Engineer: The target is a subtilase-like protein from flowering plants, possibly a single domain of it: MAQKGTSTVGAGDEEARVHIVYTQPPEEEPEAYHVRTLTSVLGSEEAAREALIYSYSAAANGFSAKLTPKQVVDISNQPGVLQVTPSQNLQLH

The starting nanobody is: QVQLVESGGGLVQAGGSLRLSCAASGAGFSILIMTWFRQAPGKEREFVAAVTWEIGKTTYLPSVKGRFTISRDNAKNTVYLQMSSLKPEDTAVYYCGGLVLTPSSGGYPEAYWGQGTQVTVSS

A model of the two together, with the target as the first chain:
Amino acid sequence: MAQKGTSTVGAGDEEARVHIVYTQPPEEEPEAYHVRTLTSVLGSEEAAREALIYSYSAAANGFSAKLTPKQVVDISNQPGVLQVTPSQNLQLH
Amino acid sequence: QVQLVESGGGLVQAGGSLRLSCAASGAGFSILIMTWFRQAPGKEREFVAAVTWEIGKTTYLPSVKGRFTISRDNAKNTVYLQMSSLKPEDTAVYYCGGLVLTPSSGGYPEAYWGQGTQVTVSS
Repeated sequence: MAQKGTSTVGAGDEEARVHIVYTQPPEEEPEAYHVRTLTSVLGSEEAAREALIYSYSAAANGFSAKLTPKQVVDISNQPGVLQVTPSQNLQLH
Repeated sequence: QVQLVESGGGLVQAGGSLRLSCAASGAGFSILIMTWFRQAPGKEREFVAAVTWEIGKTTYLPSVKGRFTISRDNAKNTVYLQMSSLKPEDTAVYYCGGLVLTPSSGGYPEAYWGQGTQVTVSS
């Protein structure tokens, strides 16, 4: 048995990458809503603030954050989240 | 730099229709999402509709769903808002907003705004 440690299923799947999270318009301060939404997935406000990159409220409702693939699934299930898009799929044309 | 310019506003009778346009221009950019919002005098800005650029997924303010249609023309970098069955409460300045990726953004999209176009619906 070569290795008995935890299989790192999709080793790249654990890597946090930038995603754009589109949300419904919030009824509270936009950044507070974004941090709260991230906190519910990341487990602490400190982790949420470290992952949060930008809060968007003027031209769109949403935020950008560094998320692992598992966290993307979890945040996609949060109330008010409409769509999650990886930033890497957004190429300059 | 990216500029967003709205057009197509005007005065229309209740039950009428208008089509708003918002064209994005600039050097070397990719649009991620385009949004229409509106602001009536004395009120806060209100989300109206959004469309994701690559996939074309749309969302709408519930009160306009079924009456307004957001669409885009990727070749012209232009988003449209087709407004039908207009009501006096739709009177507002309509603003185009977008999240746009540029070479200088460092891989993070930035927000851009248009200057707005007035829509007035008379009863």

How does it sit?

Analyst: It has no dependable placement on the target. All structures and binding outcomes here are computed, not measured. Numbering runs sequentially along each chain, not by an antibody scheme.

Engineer: Take T35S in CDR1, where Thr35 has no defined partner. If built, would this mutant be expected to outbind the start?

Analyst: Probably not; they'd be even. Removing a methyl leaves the pose unsettled, and the start remains the running best.

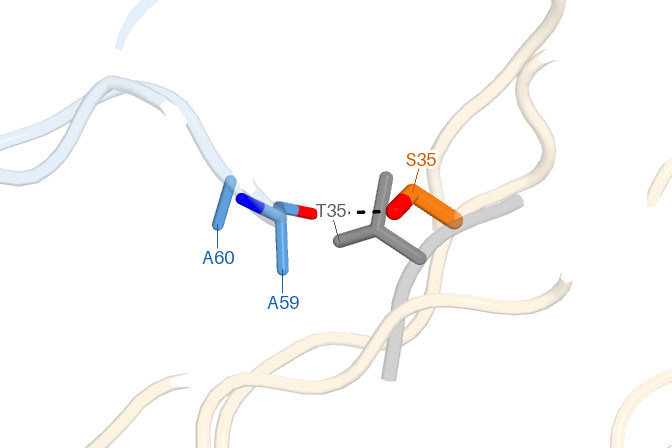
T35S near target Ala59 and Ala60, with the old side chain gray, the new orange and target residues blue. Throughout, dashed lines are the polar contacts of just the one model drawn; only those that persist from model to model count as bonds in the text.

Engineer: True or false: Y108L, at a CDR3 tyrosine with no assignable contacts, changes predicted binding very little.

Analyst: False; it improves. A pose emerges with Leu108 against target Ile53, plausibly because two aliphatic side chains fit well together. This becomes the running best.

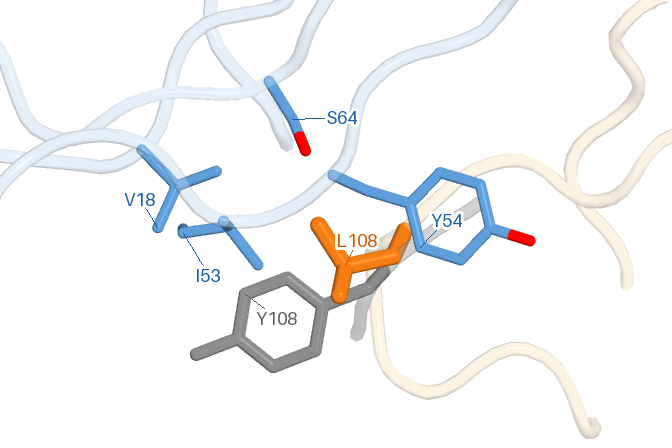
Y108L near target Val18, Ile53, Tyr54 and Ser64.

Engineer: CDR1's Ile33 rests on target Tyr22. Suppose someone swaps in I33Y. Is that a predicted upgrade?

Analyst: Yes, and it carries forward. Tyr33 keeps Tyr22 and adds target Ala60, so the ring probably covers more surface. Binder Ser30 gains a hydrogen bond to the target's His93 backbone, though some contacts loosen, including Leu108's.

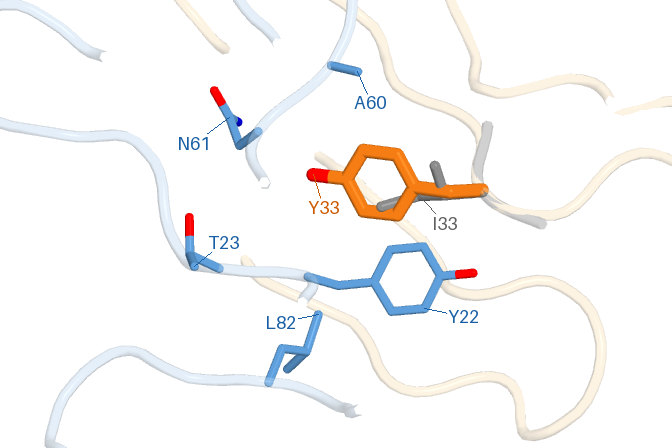
I33Y near target Tyr22, Thr23, Ala60 and Asn61.

Engineer: Binder Leu32 lies against target Tyr22 and Leu90, while CDR3's Thr102 and Tyr112 graze target Leu92 and Ala59 respectively. Would L32K/T102G/Y112F strengthen the modelled grip?

Analyst: No, it stays roughly level, so nothing is kept. Lys32 holds only Tyr22, Gly102 loses touch, and Phe112 still grazes Ala59. New contacts from binder Tyr33 may offset the losses.

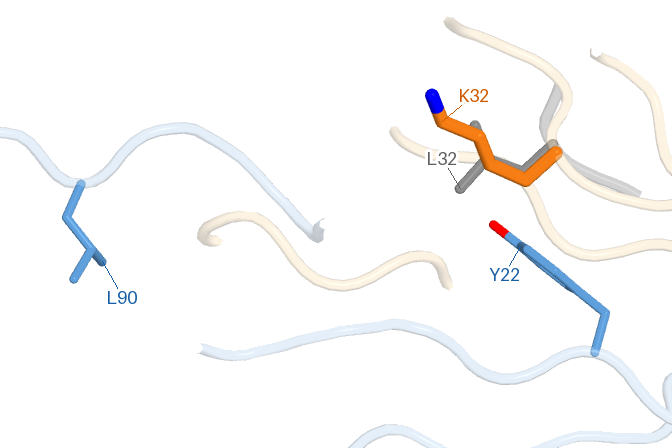
L32K near target Tyr22 and Leu90.

Engineer: Binder Ser30 hydrogen-bonds to the backbone of target Gln91 and His93, and CDR2's Lys57 to that of target Leu82. Our Tyr33 covers Tyr22 and Ala60. Is S30R/Y33V/K57R predicted to be the better binder?

Analyst: No, far worse. Arg30 loses both bonds and Val33 loses Ala60, while Arg57 keeps its bond and adds packing on Leu82. The losses probably dominate, but no swap is isolated.

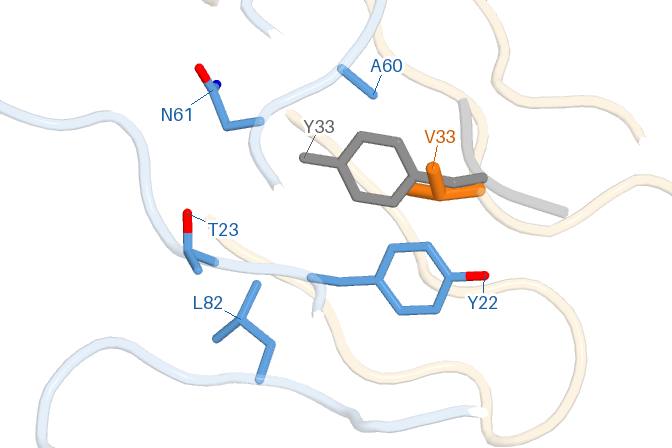
Y33V near target Tyr22, Ala60 and Asn61.

Engineer: CDR1's Gly28 just brushes target Leu92. Will G28I let the binder engage more strongly in the model?

Analyst: No, less strongly. Ile28 finds no lasting partner, binder Ser30 loses its bonds, and binder Leu32 leaves target Leu90. A bulky, branched residue may distort this loop.

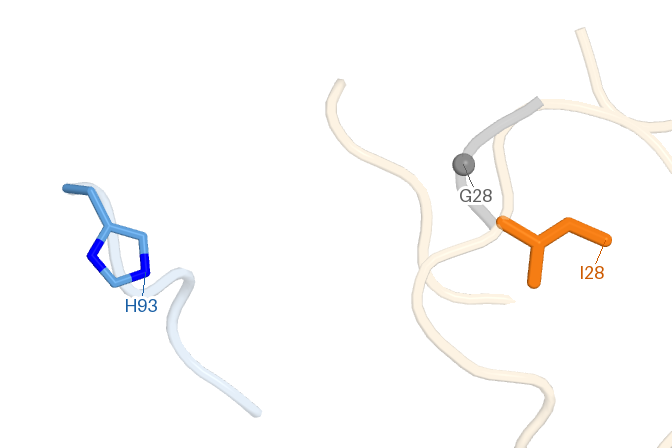
G28I near target His93.

Engineer: CDR3's Leu99 nestles against target Tyr22, Tyr56 and Ala60. Would L99F be expected to beat the running best?

Analyst: Probably not; it falls far short. Phe99 keeps those partners and adds target Asn61 and Gly62. More contact need not mean better fit, and the ring may be the wrong shape here.

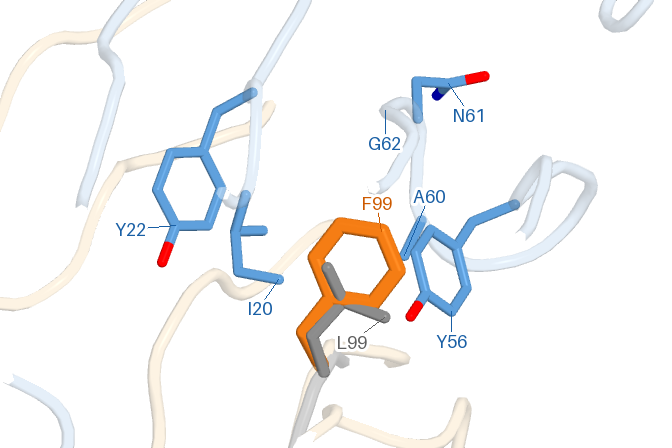
L99F near target Tyr22, Tyr56, Ala60, Asn61 and Gly62.

Engineer: In CDR3, Leu101 meets target Leu90 and Leu92, and Thr102 skims Leu92. Pro109 touches target Ile20, and its backbone bonds to target Tyr56. True or false: L101F/T102S/P109M hardly changes predicted binding.

Analyst: False; it deteriorates sharply, and no reliable pose remains. Altered packing or loop shape could be responsible, but the swaps can't be separated.

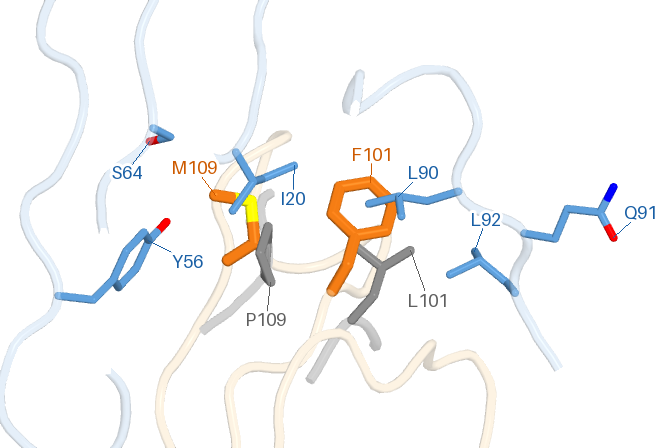
L101F and P109M near target Ile20, Tyr56, Leu90 and Leu92.

Engineer: Binder Leu108 now lightly touches target Val18, Ile20, Ile53 and Ser64. Suppose we swap in L108F. A predicted upgrade?

Analyst: No, a downgrade. Phe108 grazes only Ile53, suggesting that a flat ring follows this surface less well than leucine.

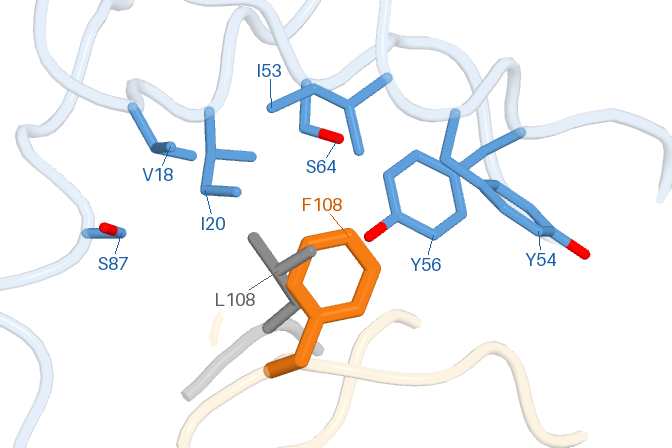
L108F near target Val18, Ile20, Ile53 and Ser64.

Engineer: Binder Leu32, Tyr33 and Leu99 all converge on target Tyr22. Would L32I/Y33I/L99M tighten the computed grip?

Analyst: No, it weakens greatly, and the pose becomes uncertain. All three stay hydrophobic, so shape probably matters, though none can be blamed individually.

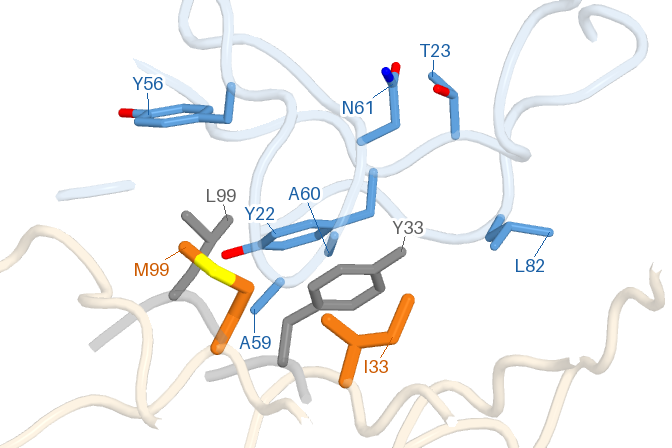
Y33I and L99M near target Tyr22, Tyr56 and Ala60.

Engineer: Consider L32I alone, at the leucine touching target Tyr22 and Leu90. Is that predicted to bind better?

Analyst: No, far worse. Ile32 keeps both partners, so the contacts don't explain it. Branching next to the backbone might strain CDR1.

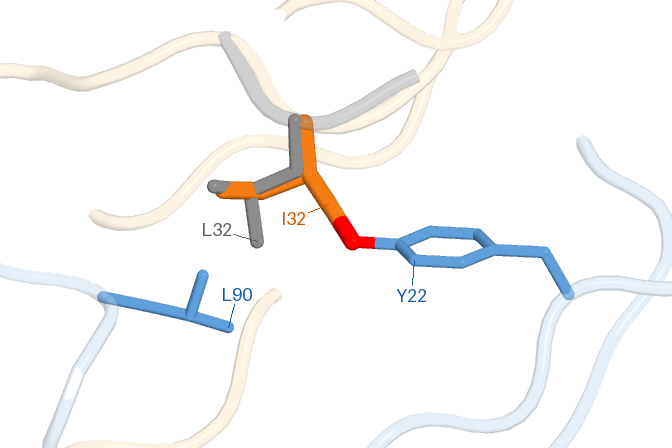
L32I near target Tyr22 and Leu90.

Engineer: Will L99V, at the leucine against target Tyr22, Tyr56 and Ala60, give stronger modelled engagement?

Analyst: No, much weaker, with no settled pose. Valine may be too short to span those partners. Since phenylalanine also fares badly, this spot seems to demand a particular size and shape.

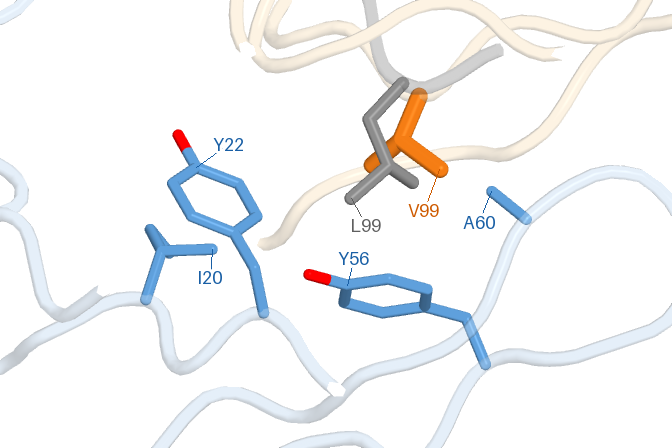
L99V near target Ile20, Tyr22, Tyr56 and Ala60.

Engineer: Binder Ser30 bonds to the target's Gln91 and His93 backbone, and CDR3's Pro103 leans on target Leu92. Would S30R/P103E be expected to outdo the running best?

Analyst: Probably not; they'd be even, so it isn't adopted. Arg30 loses the bonds and only skims Leu92, while Glu103 still lies against it. Those bonds look dispensable, at least in this pairing.

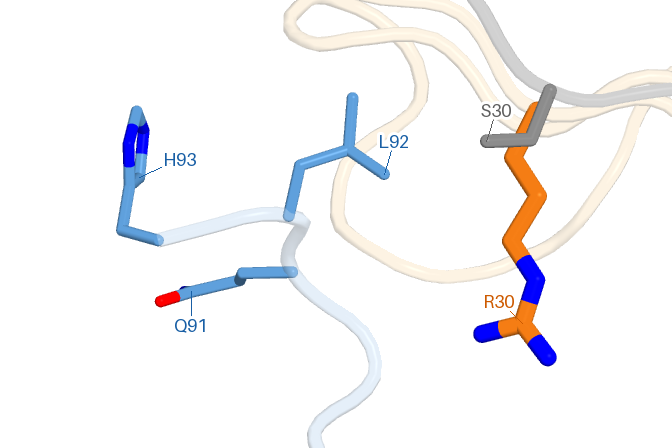
S30R near target Gln91, Leu92 and His93.

Engineer: True or false: L108I, at the leucine brushing target Val18, Ile20, Ile53 and Ser64, leaves predicted binding much the same.

Analyst: False; it deteriorates. Ile108 settles against Ile53, but contacts vanish elsewhere, including binder Gly98's backbone bond with target Ala59. The different branching may shift how the binder sits.

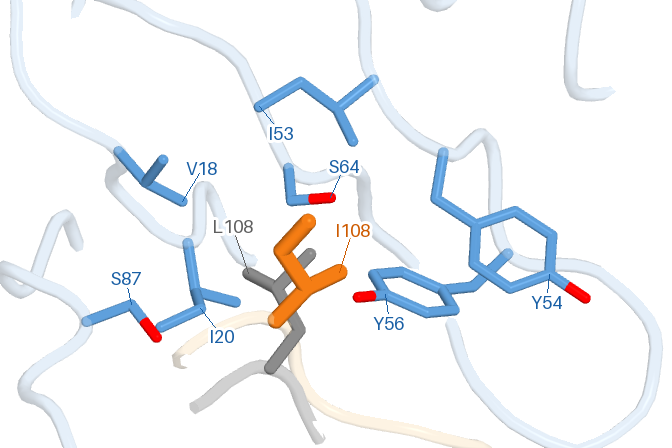
L108I near target Val18, Ile20, Ile53 and Ser64.

Engineer: Binder Leu32 touches target Tyr22 and Leu90; binder Pro109 touches target Ile20 and bonds through its backbone to Tyr56. Suppose we make L32W/P109D. A predicted upgrade?

Analyst: Yes, and it becomes the running best. The pose shifts: Trp32 meets target Ile20, Ser87 and Leu90, and Asp109 meets target His93. Binder Leu108 now sits on Ile20, and binder Glu110 gains target Tyr56 and Ser57, though our Ser30 loses its bonds. The larger ring and removal of proline may together allow better seating.

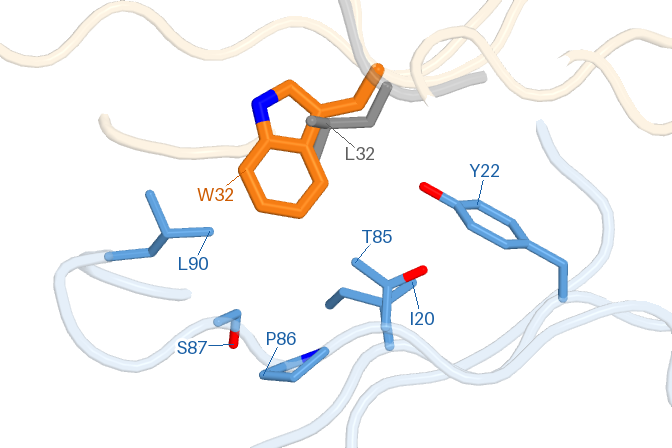
L32W near target Ile20, Tyr22, Ser87 and Leu90.

Engineer: CDR2's Ile55 rests on target Gln83. CDR3's Glu110 lies along target Tyr56, Ala58 and Ala59, hydrogen-bonding to the backbone from Ser57 to Ala60. Would I55L/E110D strengthen the modelled grip?

Analyst: Yes, and both swaps stay. Leu55 keeps Gln83. Asp110 loses the Ser57 bond but adds packing on Ala60 and a backbone-to-backbone bond with Ala59. The shorter acid may draw the loops closer, although Leu55 could contribute too.

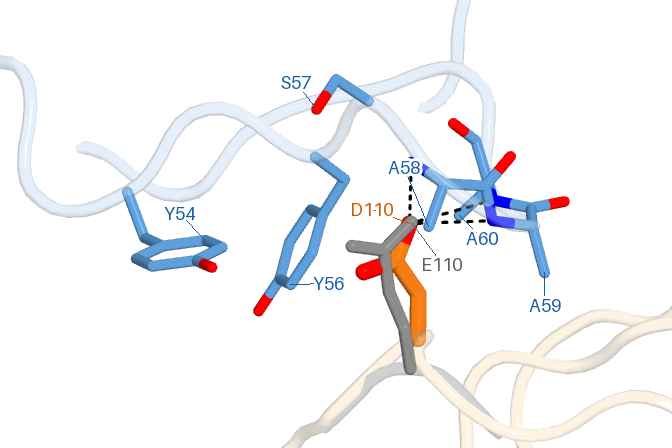
E110D near the target loop from Tyr56 to Ala60.

Engineer: Binder Gly28 and Trp53 currently lack steady partners, and our Lys57 lies against target Leu82. Is G28S/W53M/K57R predicted to be the better binder?

Analyst: Yes, making it the running best. Ser28 brushes target Leu92, Met53 has no steady partner, and Arg57 adds a bond to Leu82's backbone. Binder Phe29 and Ser30 gain bonds to target His93 and Gln91 respectively, while our Trp32 trades Ile20 for Leu90. The added hydrogen bonds plausibly help, but no swap earns sole credit.

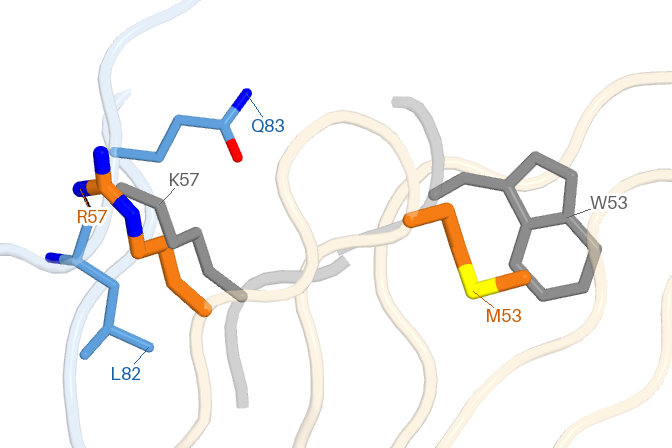
W53M and K57R near target Leu82 and Gln83.

Engineer: Binder Phe29 pairs backbones with target His93. CDR2's Thr52 touches target Tyr22, Leu82 and Gln83, hydrogen-bonding to the last. Will F29W/T52I engage more strongly in the model?

Analyst: No, far less strongly. Trp29 loses contact, and Ile52 keeps only Tyr22. Isoleucine has no hydroxyl to offer Gln83, a plausible cost, though the tryptophan may also disturb CDR1.

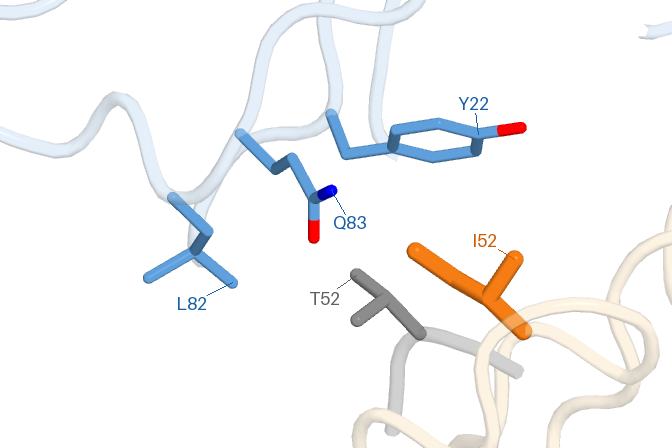
T52I near target Tyr22, Leu82 and Gln83.

Engineer: Binder Leu108 now packs against target Ile20, Tyr56 and Leu90. Would the reversion L108Y be expected to beat the running best?

Analyst: Probably not; it falls far short. Tyr108 bonds through its backbone to Tyr56 but loses that packing, and binder Glu54 loses its bond to target Thr85. Leucine apparently suits this nonpolar patch better.

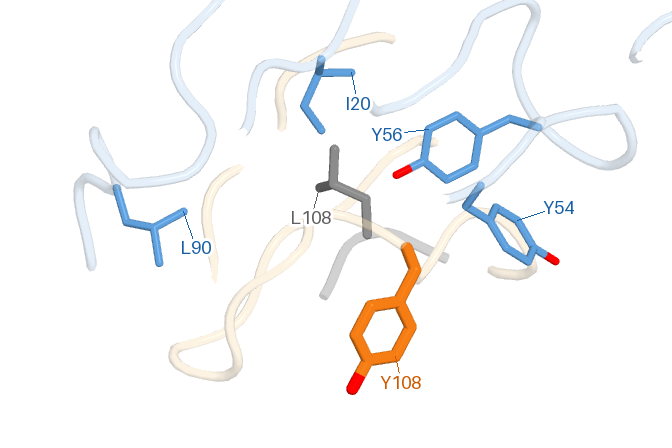
L108Y near target Ile20, Tyr54, Tyr56 and Leu90.

Engineer: Which design comes out best overall?

Analyst: It carries G28S/L32W/I33Y/W53M/I55L/K57R/Y108L/P109D/E110D, has a confident modelled interface, and is predicted to bind far better than the start: QVQLVESGGGLVQAGGSLRLSCAASGASFSIWYMTWFRQAPGKEREFVAAVTMELGRTTYLPSVKGRFTISRDNAKNTVYLQMSSLKPEDTAVYYCGGLVLTPSSGGLDDAYWGQGTQVTVSS

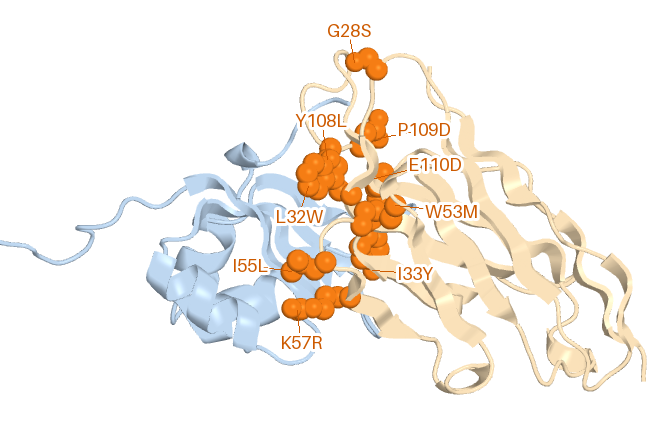
The final complex, with the target pale blue, the binder pale orange and side chains that differ from the start as orange spheres.

Engineer: So what does this target want from a binder?

Analyst: The predictions favor well-shaped packing around target Tyr22, Tyr56 and Leu90. That means leucine at binder positions 99 and 108, tyrosine at 33, and tryptophan at 32, whose gain comes paired with Asp109. Binder Leu101 and Pro103 extend the packing to target Leu92.

Around that core, they favor hydrogen-bonding side chains. Binder Asp110 meets the backbone of the target's Ser57 to Ala59 loop, while our Thr52, Glu54 and Arg57 address target Leu82, Gln83 and Thr85. That evidence comes from grouped swaps or final contacts, so it is less certain.

They disfavor isoleucine at binder positions 28, 32 and 108, aromatic rings at 99 and 108, and valine at 99. At these positions, even a conservative hydrophobic swap can cost predicted binding.